Substitutions in a minibinder designed against a putative TfoX N family protein

Target, a putative TfoX N family protein from Pseudomonadota: MSKGEKRLRDLKGFGPKSEEILATVGIHSVDDFMLADSYELYAKLKAKVKGTGLNSIYSIIGAKENIDWREVAKQRKTEVLMRLDEMGLAPK

Starting binder, 65 residues: SKQEEIESLKLQLVQLKRHFRRLEREYKEAKKSSKAEAKRLERRMDFVIGIMKEVKKELKRVIAQ

Co-folded model of the target and the binder:
């Protein structure tokens, strides 16, 4: 679908700042973003971008699923935290 | 619904307990060979305990609504 191309900043919970941040890790389009694994993308952001924290992974998931990140946090926090622990990326 | 929230939180505790038991098994093995790895696993076990405490707190809150 090429009509009305959506930009990263147009995704739920994203804006121009989100678009800038994603560019620093090589994500330049909605298609690239949707293809990237959420947790692998989070790992890249955590390594490269100061201030990356739990809200970032909730926001990535929310943008992919068109869900407010606060709702993602409410419903999936345990799943996210267990997965981050398995990856060695748990917050501390 | 309230009942759906309660069931979801209970399921989360089941999943957390299962994850914790996996960490315990790894910890017991690590104690045999690597003090550093055992220490890392202890910290991860404490992290999971913290999550369980938060889920139990939320479960109590939802039941009391």
């Amino acid at each position: 679908m090429s009509k009305g191309e959506k930009r990263l900043r147009d995704l739920k919970g994203f804006g121009p700042k989100s678009e800038e941040i994603l560019a620093t890790v090589g994500i330049h389009s909605v298609d690239d973003f949707m293809l990237a694994d959420s947790y692998e993308l989070y790992a890249k952001l955590k390594a490269k971008v100061k201030g990356t924290g739990l809200n970032s992974i909730y926001s990535i998931i929310g943008a992919k699923e068109n869900i407010d990140w606060r709702e993602v946090a409410k419903q999936r926090k345990t799943e996210v935290l267990m997965r981050l622990d398995e990856m060695g990326l748990a917050p501390k | 619904s309230k009942q759906e929230e309660i069931e979801s939180l209970k399921l989360q505790l089941v999943q957390l307990k299962r994850h914790f038991r996996r960490l315990e098994r790894e910890y017991k093995e690590a104690k045999k060979s690597s003090k550093a790895e055992a220490k890392r696993l202890e910290r991860r076990m404490d992290f999971v305990i913290g999550i369980m405490k938060e889920v139990k707190k939320e479960l109590k809150r939802v039941i009391a609504q």

The site comprises target residues K77, T78, L81, M82, D85 and E86 on a helical surface, with A90 and P91 in a loop. On binder helix 1, Q12 hydrogen-bonds to target T78, Q15 rests against M82, and L16 spans both. Binder H19 lies against target M82 and E86 and hydrogen-bonds to D85, while binder R22 forms a salt bridge with E86. On binder helix 2, R44 pairs with target D85, F47 contacts L81, D85, A90 and P91, and I51 meets L81.

All structures and binding outcomes here are computed, and none has been checked by experiment. Each variant is made from and compared with the baseline, the best design so far.

The first variant, K17R/E37L/K57R, is predicted to bind better than the starting design and becomes the baseline. Binder position 17 is on helix 1, and 37 and 57 are on helix 2. None touches the target consistently before or after, so the contacts do not explain the gain.

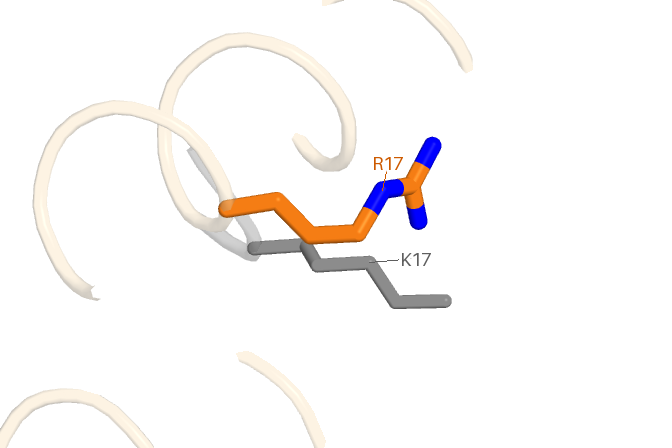
K17R, with no target residue near enough to draw; close-ups show old side chains in gray, new ones in orange and target residues in blue. Each close-up shows one of several predicted models, with close polar atoms joined by dashes; the text follows the consensus of the predictions, so the two can differ.

Combining Q12S, L16F and F47Y makes predicted binding far worse, and the baseline stays. The original residues reach from target T78 to P91, but the variant cannot be placed reliably on the target. Serine may be too short to keep the T78 hydrogen bond, and the two larger side chains may crowd the interface, though their effects cannot be separated here.

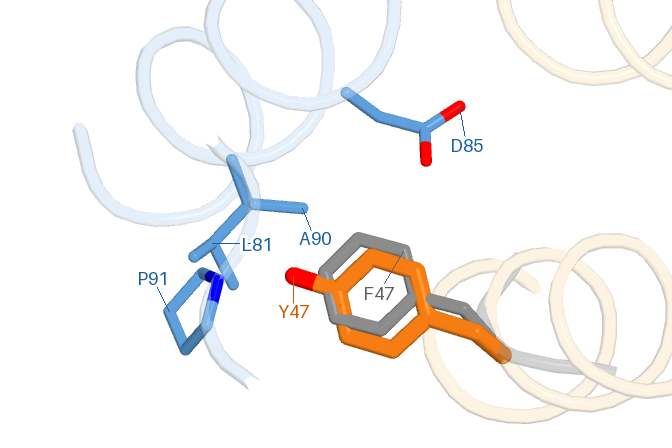
Binder F47Y beside target L81, D85, A90 and P91.

The helix 2 variant R44E/F47A/V48D/I51A is predicted to bind far worse and is discarded. No dependable bound arrangement emerges. Binder R44 forms a salt bridge with target D85 in the baseline and V48 grazes it, so acids at these positions probably repel it. The alanines also remove most of the nonpolar bulk facing target L81.

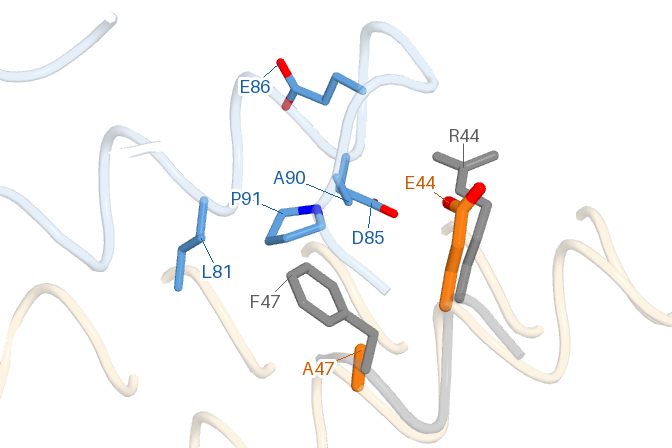
F47A and R44E, with the variant overlaid on the earlier design's pose, near target L81, D85, E86, A90 and P91.

With E7A, R21N, K39A and I51V, the design is predicted to bind better, and all four carry forward. Only binder position 51 has a persistent contact, and valine meets target L81 as isoleucine does. A smaller branched side chain therefore seems sufficient there, but the gain cannot be assigned to any one substitution.

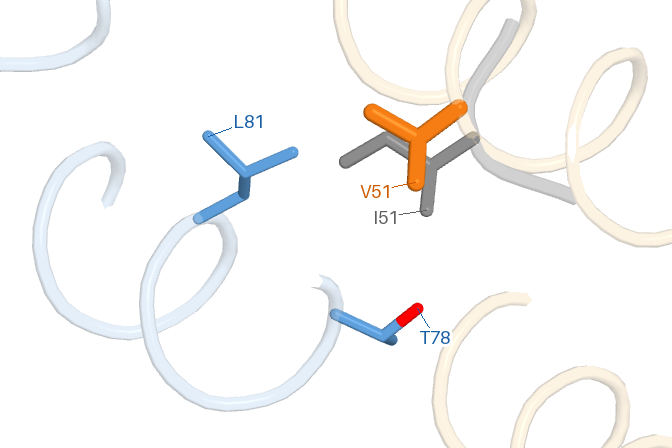
Binder I51V with target T78 and L81.

Q12E, together with the reversions A39K and V51I, gives far worse predicted binding and is not kept. Binder E12 retains the hydrogen bond and packing with target T78, I51 still meets L81, and position 39 remains without a lasting contact. These contacts leave the loss unexplained. A charge at position 12 could be costly to shield from water, but the reversions may also contribute.

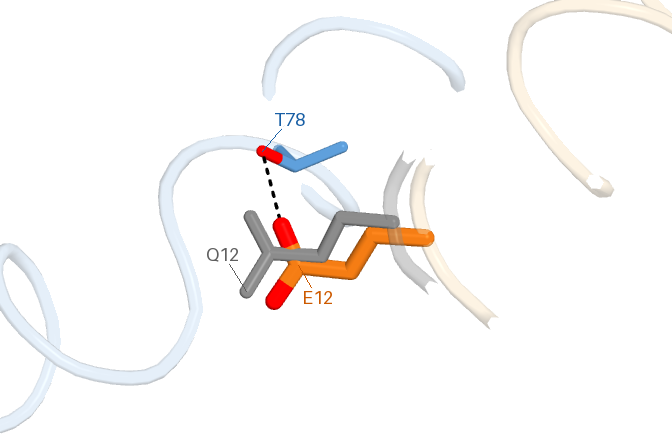
Binder Q12E next to target T78.

F47Y alone is predicted to bind far worse, so phenylalanine stays. The tyrosine keeps contact with target D85 and A90 but loses L81 and P91. Its added hydroxyl needs room and a hydrogen-bond partner, which may displace the ring from these nonpolar neighbors.

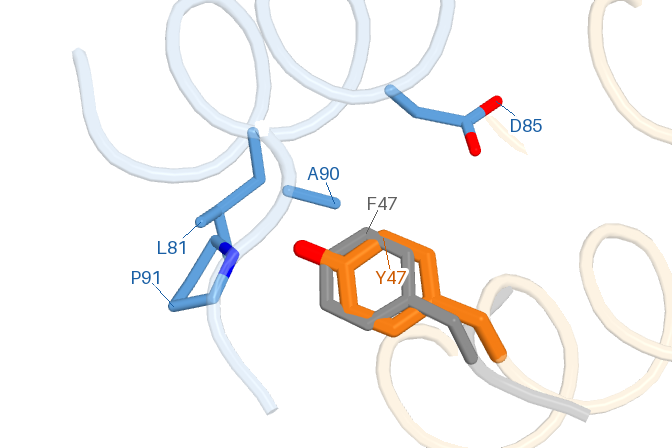
Binder F47Y among target L81, D85, A90 and P91.

L23V, on helix 1, is predicted to bind better and joins the baseline. Both leucine and valine only brush target D85, so direct contact offers no clear explanation. An indirect effect on how the binder's helices fit together is possible.

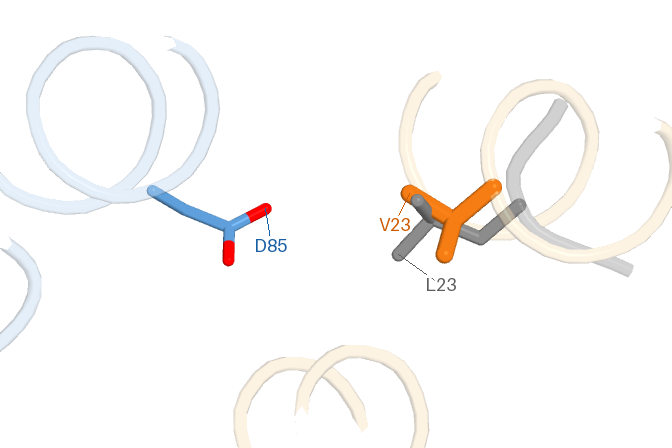
Binder L23V near target D85.

For Q15I/R44H/V51W, predicted binding is far worse, and the baseline is unchanged. The replaced residues contact target M82, D85 and L81, respectively, whereas the variant's position on the target is uncertain. Histidine, shorter than arginine and mostly neutral, is unlikely to maintain the D85 salt bridge, and tryptophan may be too large beside L81.

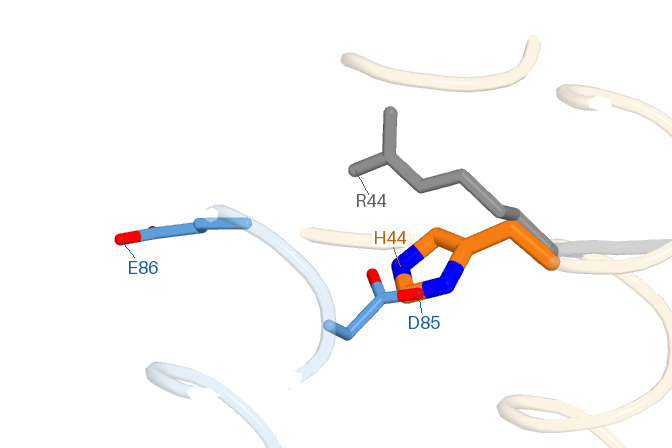
R44H, with the variant overlaid on the earlier design's pose, beside target D85 and E86.

The variant Q15M/R22Q/F47A is predicted to bind far worse and is set aside. It yields no reliable complex. Glutamine lacks the charge that pairs binder R22 with target E86, and alanine lacks the ring that reaches from target L81 to the loop. Either loss could mask whatever methionine does against target M82.

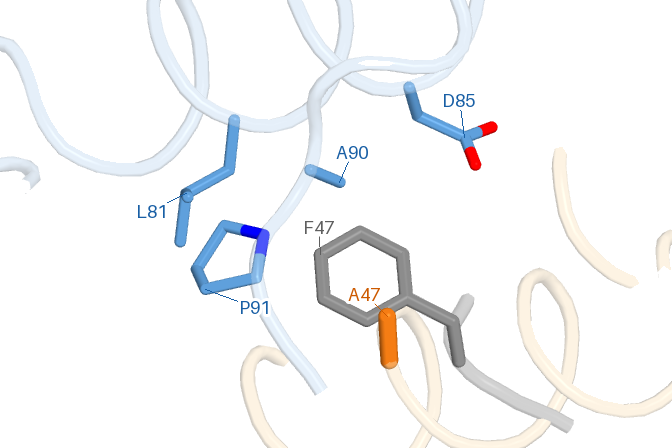
Binder F47A with target L81, D85, A90 and P91.

F47Y, now on the baseline containing V23, is predicted to bind worse and is again dropped. Contacts with target L81 and P91 disappear as before, while those with D85 and A90 remain. The penalty is milder in this background, but the repeated pattern suggests that the hydroxyl fits poorly.

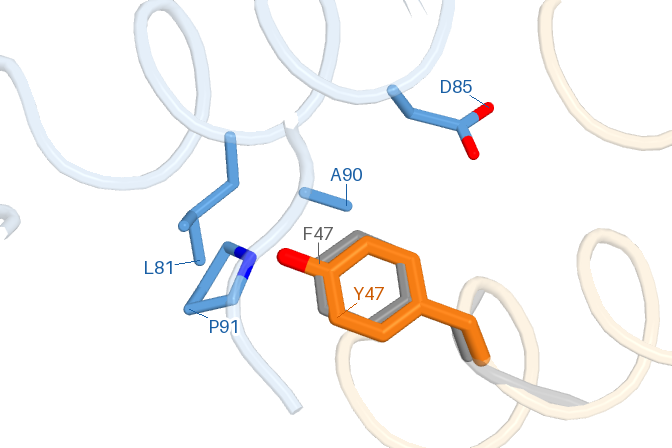
Target L81, D85, A90 and P91 around binder F47Y.

V23I leaves predicted binding about the same, and the baseline keeps valine. Both side chains make only glancing contact with target D85. Unlike leucine, both branch at the beta carbon, so shape may matter more than size at this position.

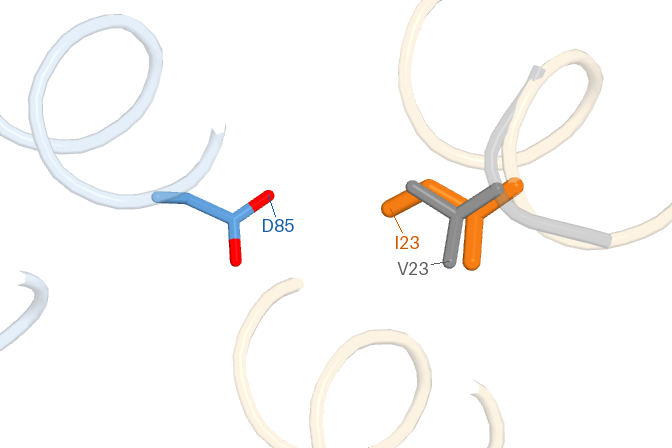
Binder V23I near target D85.

With F47V alone, the design is predicted to bind far worse, and the substitution is rejected. The modeled binder no longer has a well-defined placement. Valine is nonpolar but probably too short to bridge target L81 and the A90–P91 loop, suggesting that hydrophobicity is insufficient without the reach of the ring.

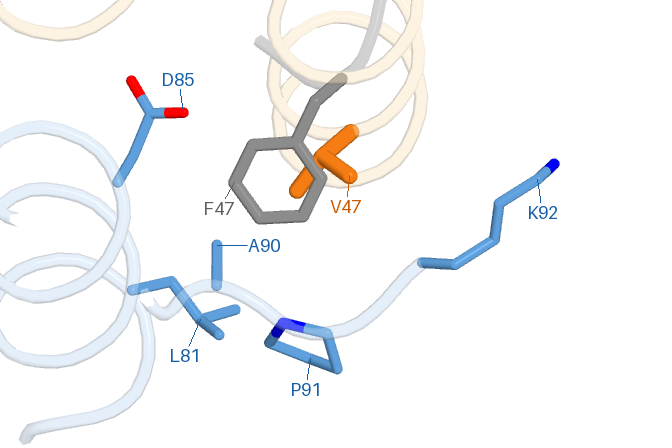
Binder F47V with target L81, D85, A90, P91 and K92.

Q15N, L16Q and F47A together make predicted binding far worse, and none is retained. The baseline residues cover target T78, M82 and the patch around L81, while the variant has no trustworthy bound structure. Shortening position 15, making 16 polar and removing the ring at 47 plausibly weakens packing from both binder helices at once.

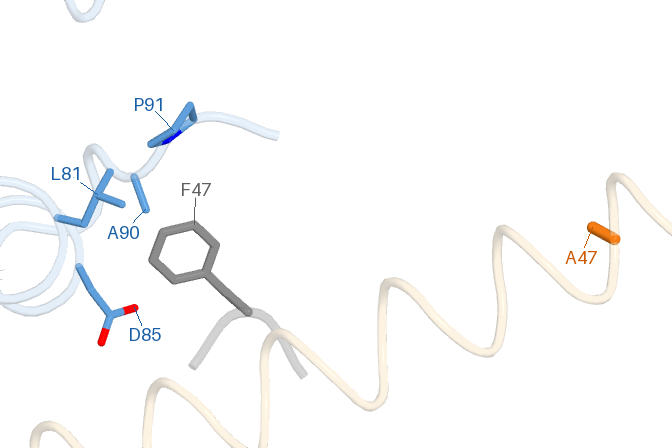
F47A, with the variant overlaid on the earlier design's pose, near target L81, D85, A90 and P91.

The variant Q15W/H19R/F47R/V48K is predicted to bind far worse and is not adopted. Binder W15 still rests on target M82. R19 forms a salt bridge with target D85 in place of histidine's hydrogen bond, keeps contact with E86, and hydrogen-bonds to the M82 backbone. Binder K48 also pairs with D85, which valine only grazes. R47 gives up the phenylalanine contacts for a hydrogen bond to the target A90 backbone and packing against K92.

The binder also shifts: its L9 reaches target T78, E54 reaches L81, and Q12 moves its packing from T78 to M82. Binder L16 leaves T78, and the R22 salt bridge to target E86 breaks. The new polar interactions apparently do not make up for the lost aromatic packing and altered fit.

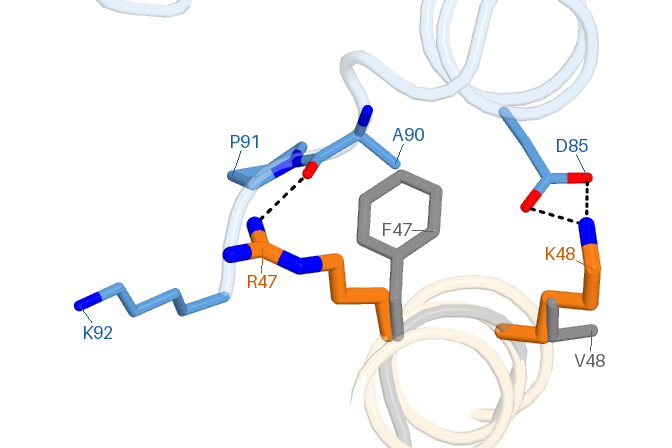
F47R and V48K, with the old binder overlaid on the new pose, beside target D85, A90, P91 and K92.

L16F by itself is predicted to bind far worse, so leucine remains. Binder L16 fits against target T78 and M82, but with phenylalanine the complex cannot be modeled with confidence. The larger, rigid ring probably does not fit the space between the binder and the target helix.

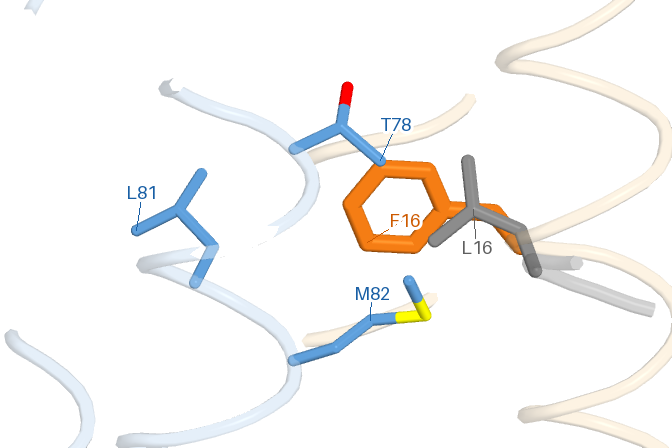
Binder L16F with target T78, L81 and M82.

R44N gives far worse predicted binding, and the baseline keeps arginine. Binder R44 both lies against target D85 and forms a salt bridge with it, whereas the variant finds no settled placement. Asparagine is short and neutral, so the loss likely reflects missing charge, reach or both.

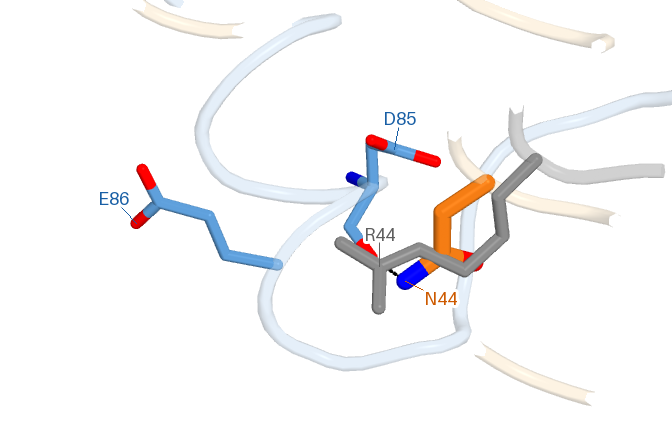
Binder R44N beside target D85 and E86.

The best design carries E7A, K17R, R21N, L23V, E37L, K39A, I51V and K57R, and is predicted to bind far better than the starting binder.

Final sequence: SKQEEIASLKLQLVQLRRHFNRVEREYKEAKKSSKALAARLERRMDFVIGVMKEVKRELKRVIAQ

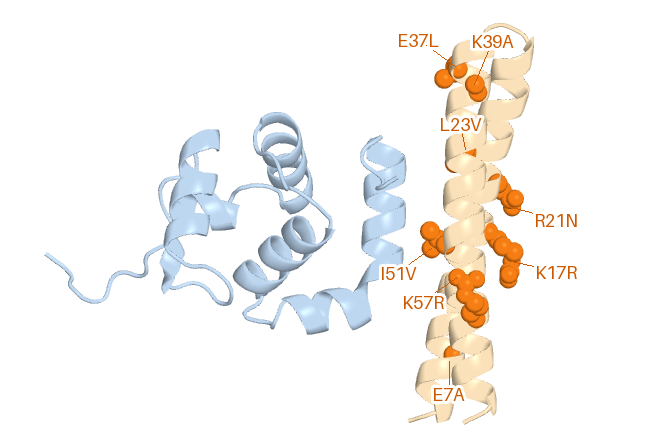
The whole final complex, with the target in pale blue, the binder in pale orange and side chains that differ from the start as orange spheres.

The predictions favor a binder with closely fitted nonpolar side chains: F47 across target L81 and the A90–P91 loop, L16 against T78 and M82, and a compact residue such as V51 against L81. They also favor a long, positive side chain at binder position 44, facing target D85. Single substitutions support F47, L16 and R44 directly. Binder Q12, Q15, H19 and R22 complete the interface at target T78, M82, D85 and E86, although they are varied only in combinations.

The predicted gains accompany changes mostly outside these contacts, with only valine at binder position 23 isolated as beneficial and isoleucine serving about equally well. The predictions argue against tyrosine or a small side chain at 47, phenylalanine at 16, and loss of arginine at 44. They also disfavor adding salt bridges at the expense of the existing packing.